The target is a HicB-like antitoxin domain-containing protein, from a family associated with toxin-antitoxin systems.

Target sequence: MRQYKIIVEKHPDGYVAYPLGLKGIVVGQGDTYDEALSDVKSAIRFHIESFGEDILETEPPILEVFVAETKI

The binder is an antibody Fv with heavy (HC) and light (LC) chains, starting from: VH: QVQLVQSGAEVKKPGSSVKVSCKASGGSFIKFYIHWVRQAPGQGLEWIGRISPDSGYTNYNQKFKGRATITADKSTSTAYMELSSLRSEDTAVYYCARSEPGDIPARFYWGQGTLVTVSS VL: QIQLTQSPSSLSASVGDRVTITCSASSSVSSIYWYQQKPGKAPKAWIYYTSNLESGVPSRFSGSGSGTDYTLTISSLQPEDFATYYCQQKRLVRLTFGGGTKVEIK

The two are predicted to dock like this:
């Protein structure tokens, strides 16, 4: 069983979730945080079942993710 | 390939409810989302809502929130849409359709449709 | 909720004609999907992500557009193209359809 780091974004009309470090486009959506997270988990599962887990492991694992704010 | 087969036509009186079924065959029911879309005679398509059979989460068109209930039974690979407080303008063909998680899923594979007639 | 307005609502055309159908959104959308529906049949996916043809869709079909304005074009209409065409958008978990454009034999 592999762990995935997931970003969940809050938008004005819902939530969007996506994994970091995966090949291809995998996105989940929902009206709530938990729904979007559930949706992206289903999408990752579908992707693995369709294309195999090996295609997902082309990158080294991401150890940590930081969010920073900067001005230009 | 997953096939979607819907229950038969129904005739209902105003004020009653209808429950339409959508059975998936050929595998992977929990891998897909099930949508419900209706089409009144001579009219266009109207999205009612969707369910994830795996998680049970549902989302509805606001027009139908409070009247439509979408459910799924994983053990029988069957989704259901119940519409309550029926009115004559609810006369329509009701379609179920599947979509994929993960991408922006607008590529529906549709059931054959179920005619629901609401008449006094 | 985003409204999609299709134009025209119906048209009559001859085999060989160039046909253009429009779909206008009430606010900007990222992409439009198109469906073909024959009488008595469920709709079929036709064009996805604005311009990509589904498998088996003839090359005489094309889609284009951005923002609020989208089109489906048939370069040379064939007998099997007489149908109703619907546009659709998806915003997060919710969908809307256009009112449809019926293409009829003249």

The site spans a helix from Asp34 to Ser50 and neighbouring strands and loops around His11 to Val16 and Gly24 to Asp31. Binder residues are marked HC or LC, and unmarked residues belong to the target. Numbering is sequential along each chain, not by an antibody scheme.

All structures are models, and the effects on binding are computed from them rather than measured. Each mutant is built on and compared with the current lead, initially the starting design.

## Mutant 1: LC 93

LC Val93 rests against Gln29 and Gly30. What does LC p.Val93Thr do?

Result: It is predicted to bind worse. No reliable pose emerges, so contacts cannot explain the loss.

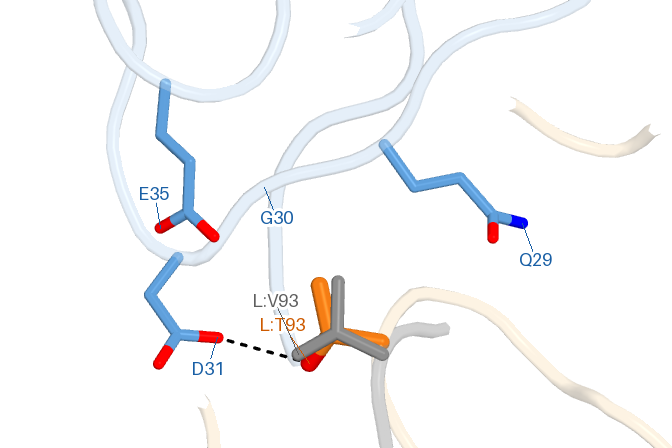
LC p.Val93Thr near Gln29, Gly30 and Asp31, with the old side chain gray, the new one orange and target residues blue. Each close-up shows one of several predicted models, with close polar atoms joined by dashes; the text follows the consensus of the predictions, so the two can differ.

## Mutant 2: HC 31

HC Lys31 lies against Glu49 and forms a salt bridge with it. What follows the charge reversal HC p.Lys31Glu?

Result: The ranking hardly moves, and the current lead stays. Two negative charges now sit close together, while the HC Gly102 backbone gains a hydrogen bond to Asp39, which may compensate.

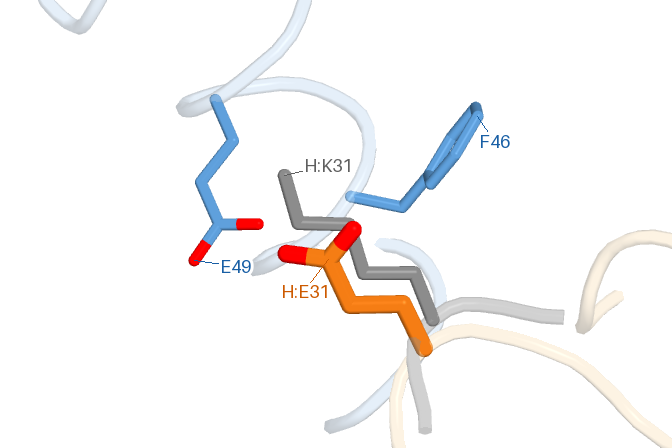
HC p.Lys31Glu beside Phe46 and Glu49.

## Mutant 3: HC 33

HC Tyr33 packs against Asp39 and hydrogen-bonds to it. How does HC p.Tyr33Phe fare?

Result: It ranks worse. The complex cannot be modelled confidently, but only the hydroxyl is removed, suggesting that its bond to Asp39 matters.

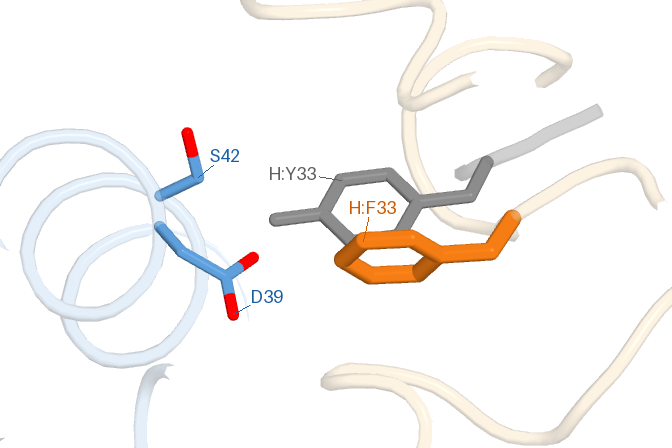
HC p.Tyr33Phe beside Asp39 and Ser42.

## Mutant 4: HC 59 and LC 91

HC Asn59 hydrogen-bonds to Asp31 and Glu35, and LC Arg91 forms a salt bridge with Asp13. What about HC p.Asn59His + LC p.Arg91Lys?

Result: Predicted binding is about the same, and neither edit is kept. HC His59 contacts Asp31 and Glu35 but bonds only to Glu35, while LC Lys91 preserves the bridge. The replacements seem to do similar work.

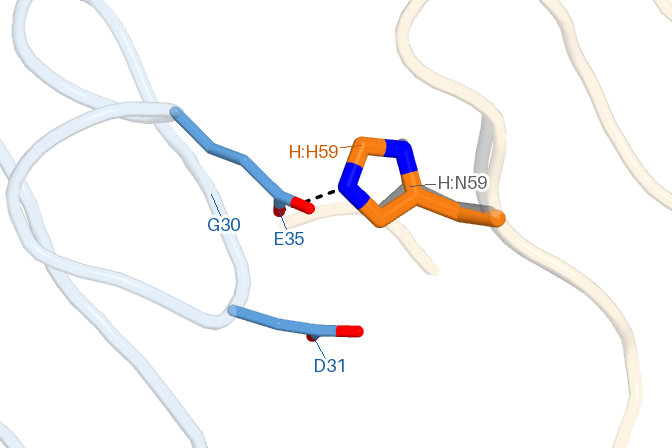
HC p.Asn59His beside Asp31 and Glu35.

## Mutant 5: HC 105 and LC 30

Neither HC Pro105 nor LC Ser30 touches the target consistently. What comes of HC p.Pro105Tyr + LC p.Ser30Glu?

Result: A predicted gain makes this the current lead. Neither new residue has a lasting target contact, so the contacts offer no explanation, and neither edit can be credited alone.

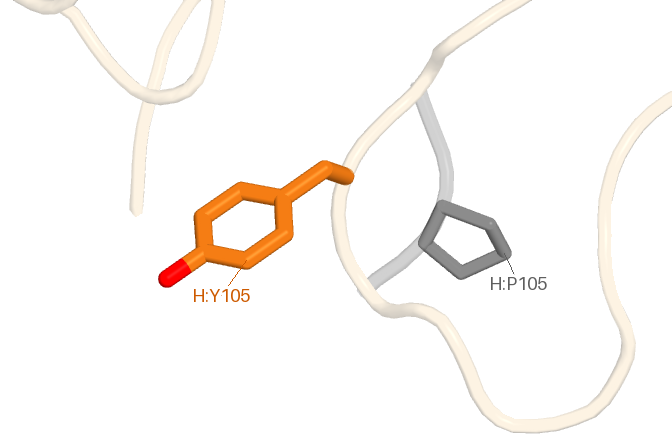
HC p.Pro105Tyr, with no target residue near enough to draw.

## Mutant 6: HC 100

HC Glu100 lies against Phe46. How does HC p.Glu100Met compare?

Result: It ranks about level and is set aside. Methionine might suit an aromatic neighbour, but here it only grazes Phe46 and Ser50.

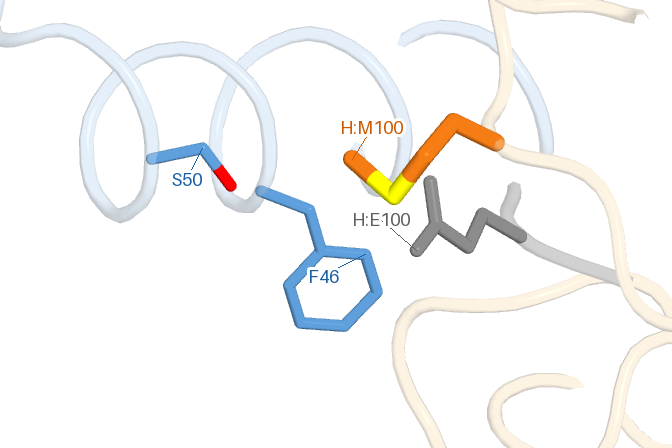
HC p.Glu100Met near Phe46 and Ser50.

## Mutant 7: HC 101, LC 91 and LC 93

HC Pro101 contacts Ser42 and Phe46, LC Arg91 pairs with Asp13, and LC Val93 meets Gln29 and Gly30. What happens with HC p.Pro101Leu + LC p.Arg91Tyr + LC p.Val93Thr?

Result: The trio is predicted to bind better and becomes the current lead. HC Leu101 covers Ser42, Ala43 and Phe46, LC Tyr91 trades the salt bridge for packing, and LC Thr93 adds a hydrogen bond to Asp31. HC Gly102 gains a backbone bond to Val27, and the LC Leu92 backbone replaces LC Lys90 in bonding to Gln29. The added packing and bonds may outweigh the lost bridge, though no edit is isolated and the threonine alone ranks worse in mutant 1.

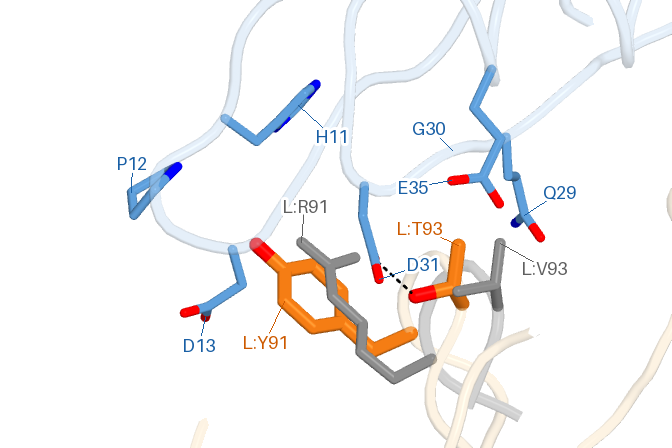
LC p.Arg91Tyr + LC p.Val93Thr near Asp13, Gln29 and Asp31.

## Mutant 8: HC 50, LC 91 and LC 94

HC Arg50 brushes Gln29, LC Tyr91 rests on Asp13, and LC Arg94 forms a salt bridge with Asp31. How does HC p.Arg50Val + LC p.Tyr91His + LC p.Arg94Trp rank?

Result: It ranks far worse, with no dependable pose. Removing two positive charges near an acidic surface is a plausible cause, but the three effects cannot be separated.

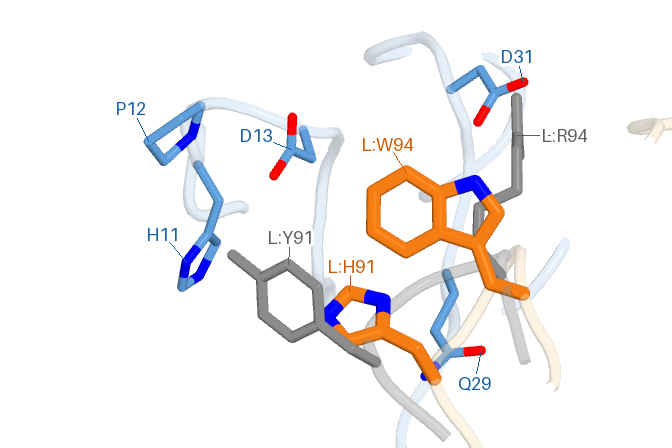
LC p.Tyr91His + LC p.Arg94Trp, overlaid on the earlier design's pose, near Asp13 and Asp31.

## Mutant 9: HC 101 and LC 93

HC Leu101 covers Ser42, Ala43 and Phe46, while LC Thr93 contacts Gln29 and Gly30 and bonds to Asp31. What does HC p.Leu101Arg + LC p.Thr93Val do?

Result: Little change is predicted, and the current lead stands. HC Arg101 keeps the Phe46 contact and forms a salt bridge with Asp39, while LC Val93 touches only Gln29. The bridge and new backbone bonds to Gln29 may offset what is lost.

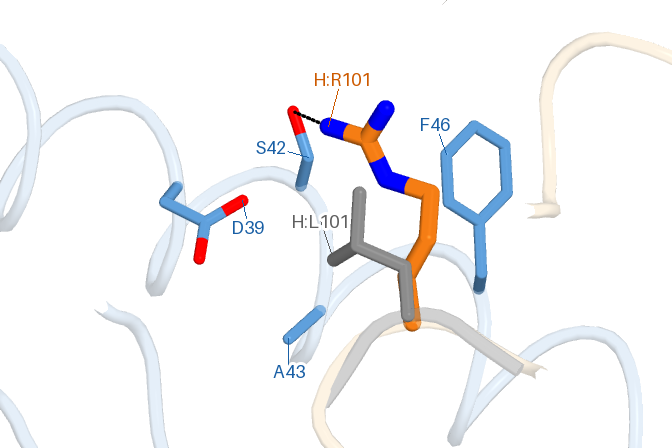
HC p.Leu101Arg near Asp39, Ala43 and Phe46.

## Mutant 10: HC 102 and LC 92

HC Gly102 bonds backbone to backbone with Val27. LC Leu92 contacts Asp13 and Gly14, and its backbone bonds to Gln29. What follows HC p.Gly102Trp + LC p.Leu92His?

Result: The predicted loss is large. HC Trp102 reaches Phe46, His47, Ser50 and Phe51, but the Val27 bond disappears and the binder shifts. LC His92 keeps only the backbone bond. The new aromatic packing apparently cannot make up for the disrupted fit.

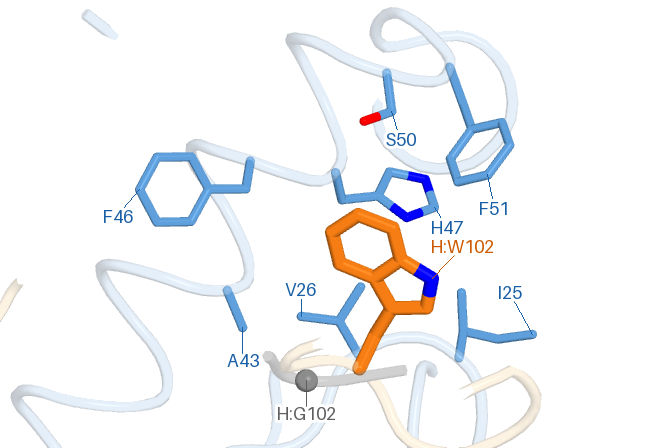
HC p.Gly102Trp near Phe46, His47, Ser50 and Phe51.

## Mutant 11: HC 102 and HC 104

HC Gly102 bonds to Val27, and HC Ile104 lies against Gly24 and Val27. What about HC p.Gly102Thr + HC p.Ile104Leu?

Result: The pair is predicted to bind far worse. HC Thr102 bonds to His47 instead, and HC Leu104 has no persistent contact. The loop probably suffers from losing both holds on Val27.

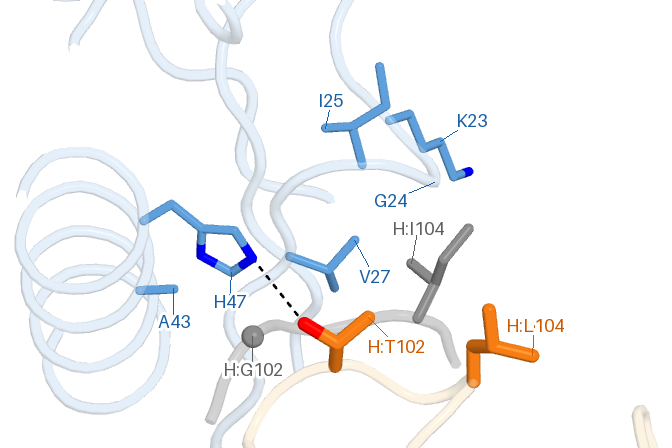
HC p.Gly102Thr + HC p.Ile104Leu near Gly24, Val27 and His47.

## Mutant 12: HC 102

HC Gly102 meets Val27 through its backbone. What does HC p.Gly102Ser do alone?

Result: It ranks worse. The Val27 bond is lost, as is the LC Leu92 bond to Gln29. All three replacements lose the Val27 bond, suggesting that it needs glycine's small size or backbone freedom.

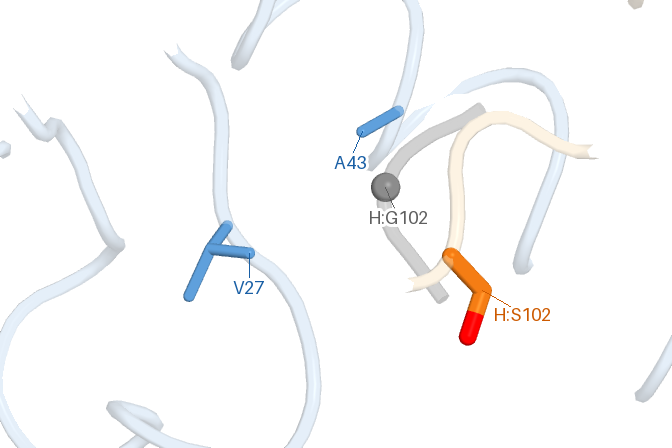
HC p.Gly102Ser near Val27 and Ala43.

## Mutant 13: LC 93

LC Thr93 sits against Gln29 and Gly30 and bonds to Asp31. How does LC p.Thr93Tyr fare?

Result: A loss is predicted. Tyrosine gives up those contacts to lie against Asp13, and the LC Leu92 bond to Gln29 goes too. The ring may be too large for threonine's place.

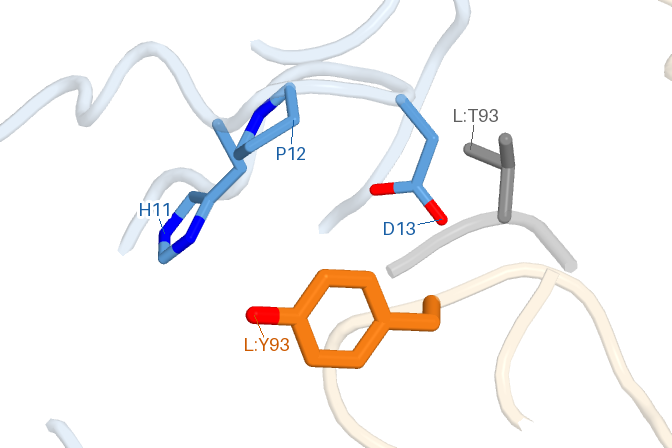
LC p.Thr93Tyr near His11, Pro12 and Asp13, with the old binder overlaid on the new pose.

## Mutant 14: LC 91

LC Tyr91 rests on Asp13. What happens with LC p.Tyr91Arg, a return to the starting residue?

Result: It ranks better and becomes the current lead. Arginine restores the Asp13 salt bridge and hydrogen-bonds to His11, which seems to outweigh losing the LC Leu92 bond to Gln29. Mutant 7 therefore probably gains despite its tyrosine.

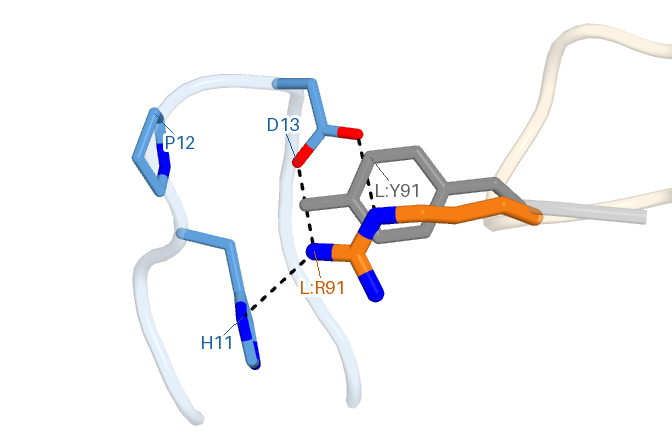
LC p.Tyr91Arg beside His11 and Asp13.

## Mutant 15: HC 104

HC Ile104 now contacts just Val27. What does HC p.Ile104Pro do?

Result: This mutant is predicted to bind better and takes over as the current lead. Proline meets both Ile25 and Val27. Elsewhere, LC Arg91 adds packing against Asp13 and LC Leu92 leaves Val16. The proline ring may fit this hydrophobic patch while steadying the loop.

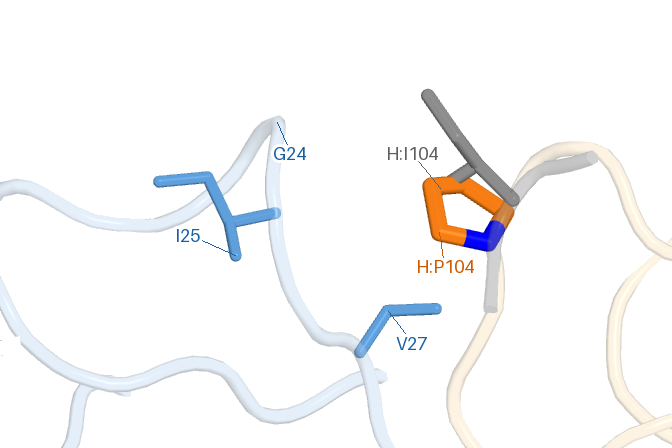
HC p.Ile104Pro beside Ile25 and Val27.

## Mutant 16: LC 91

LC Arg91 bonds to His11 and meets Asp13 through packing and a salt bridge. How does LC p.Arg91Lys compare?

Result: It ranks worse. Lysine retains only the bridge, suggesting that arginine's broad guanidinium group supplies more than charge. The same edit is tolerated in mutant 4, but there it has a partner edit and no His11 bond to lose.

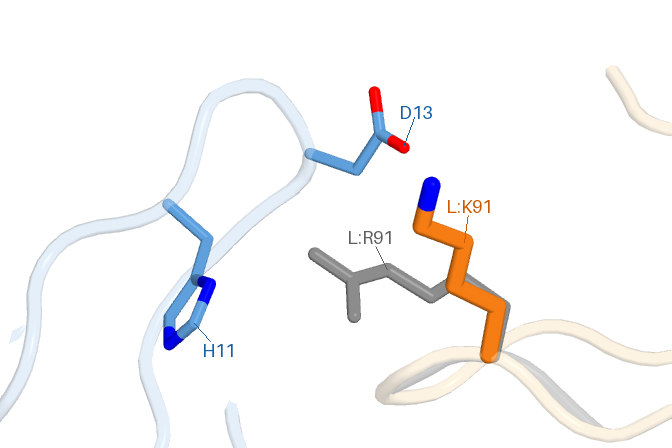
LC p.Arg91Lys beside His11 and Asp13.

## Mutant 17: HC 28 and HC 105

HC Ser28 makes no regular target contact, and HC Tyr105 skims Gly24. What comes of HC p.Ser28Asn + HC p.Tyr105Arg?

Result: Predicted binding is essentially unchanged, and neither edit is kept. HC Asn28 brushes Glu49 and HC Arg105 finds no steady partner, consistent with peripheral positions.

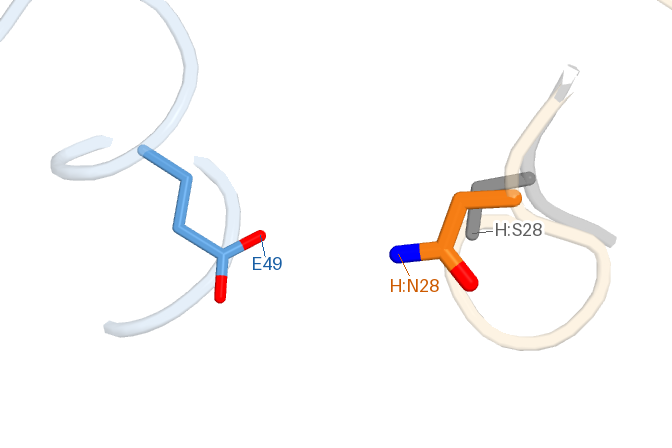
HC p.Ser28Asn near Glu49.

## Mutant 18: HC 57 and LC 91

HC Tyr57 lies against Glu35, and LC Arg91 engages His11 and Asp13. What follows HC p.Tyr57Phe + LC p.Arg91Gln?

Result: A large loss is predicted. HC Phe57 still meets Glu35, but LC Gln91 only grazes Gln29. The binder shifts, gaining polar contacts elsewhere while losing the bonds from HC Gly102 to Val27 and HC Asn59 to Glu35. Losing arginine likely contributes, though the missing hydroxyl may too.

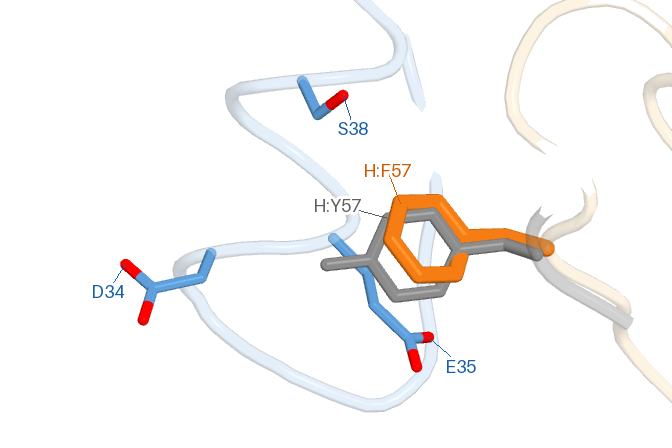
HC p.Tyr57Phe near Asp34, Glu35 and Ser38.

## The overall best

Mutant 15 tops the series, ranking far better than the start with a confidently predicted interface. It carries HC p.Pro101Leu + HC p.Ile104Pro + HC p.Pro105Tyr + LC p.Ser30Glu + LC p.Val93Thr.

Its sequence: VH: QVQLVQSGAEVKKPGSSVKVSCKASGGSFIKFYIHWVRQAPGQGLEWIGRISPDSGYTNYNQKFKGRATITADKSTSTAYMELSSLRSEDTAVYYCARSELGDPYARFYWGQGTLVTVSS VL: QIQLTQSPSSLSASVGDRVTITCSASSSVESIYWYQQKPGKAPKAWIYYTSNLESGVPSRFSGSGSGTDYTLTISSLQPEDFATYYCQQKRLTRLTFGGGTKVEIK

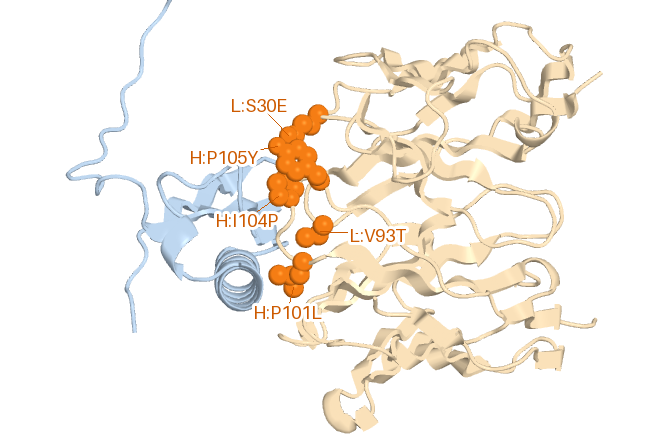
The whole final complex, with the target pale blue, the binder pale orange and side chains that differ from the start as orange spheres.

## What this target wants

In the third HC binding loop, the predictions favor HC Gly102 for backbone pairing with Val27 and compact HC Pro104 against Ile25 and Val27. HC Leu101 covers the helix around Phe46, although arginine is tolerated there in one combination.

The target's acidic residues favor positive charges and hydrogen-bond donors. Single edits support LC Arg91 at Asp13 and His11, and HC Tyr33 at Asp39. With less direct support, the model places LC Arg94, small polar LC Thr93 and HC Asn59 around Asp31, and pairs acidic HC Asp54 with Arg45.

The predictions argue against adding a side chain at HC 102, placing a bulky ring at LC 93, removing the HC Tyr33 hydroxyl or stripping arginines from the face that meets the acidic loops. Extra contacts tend not to pay when they come with a shifted pose and the loss of the backbone bond to Val27.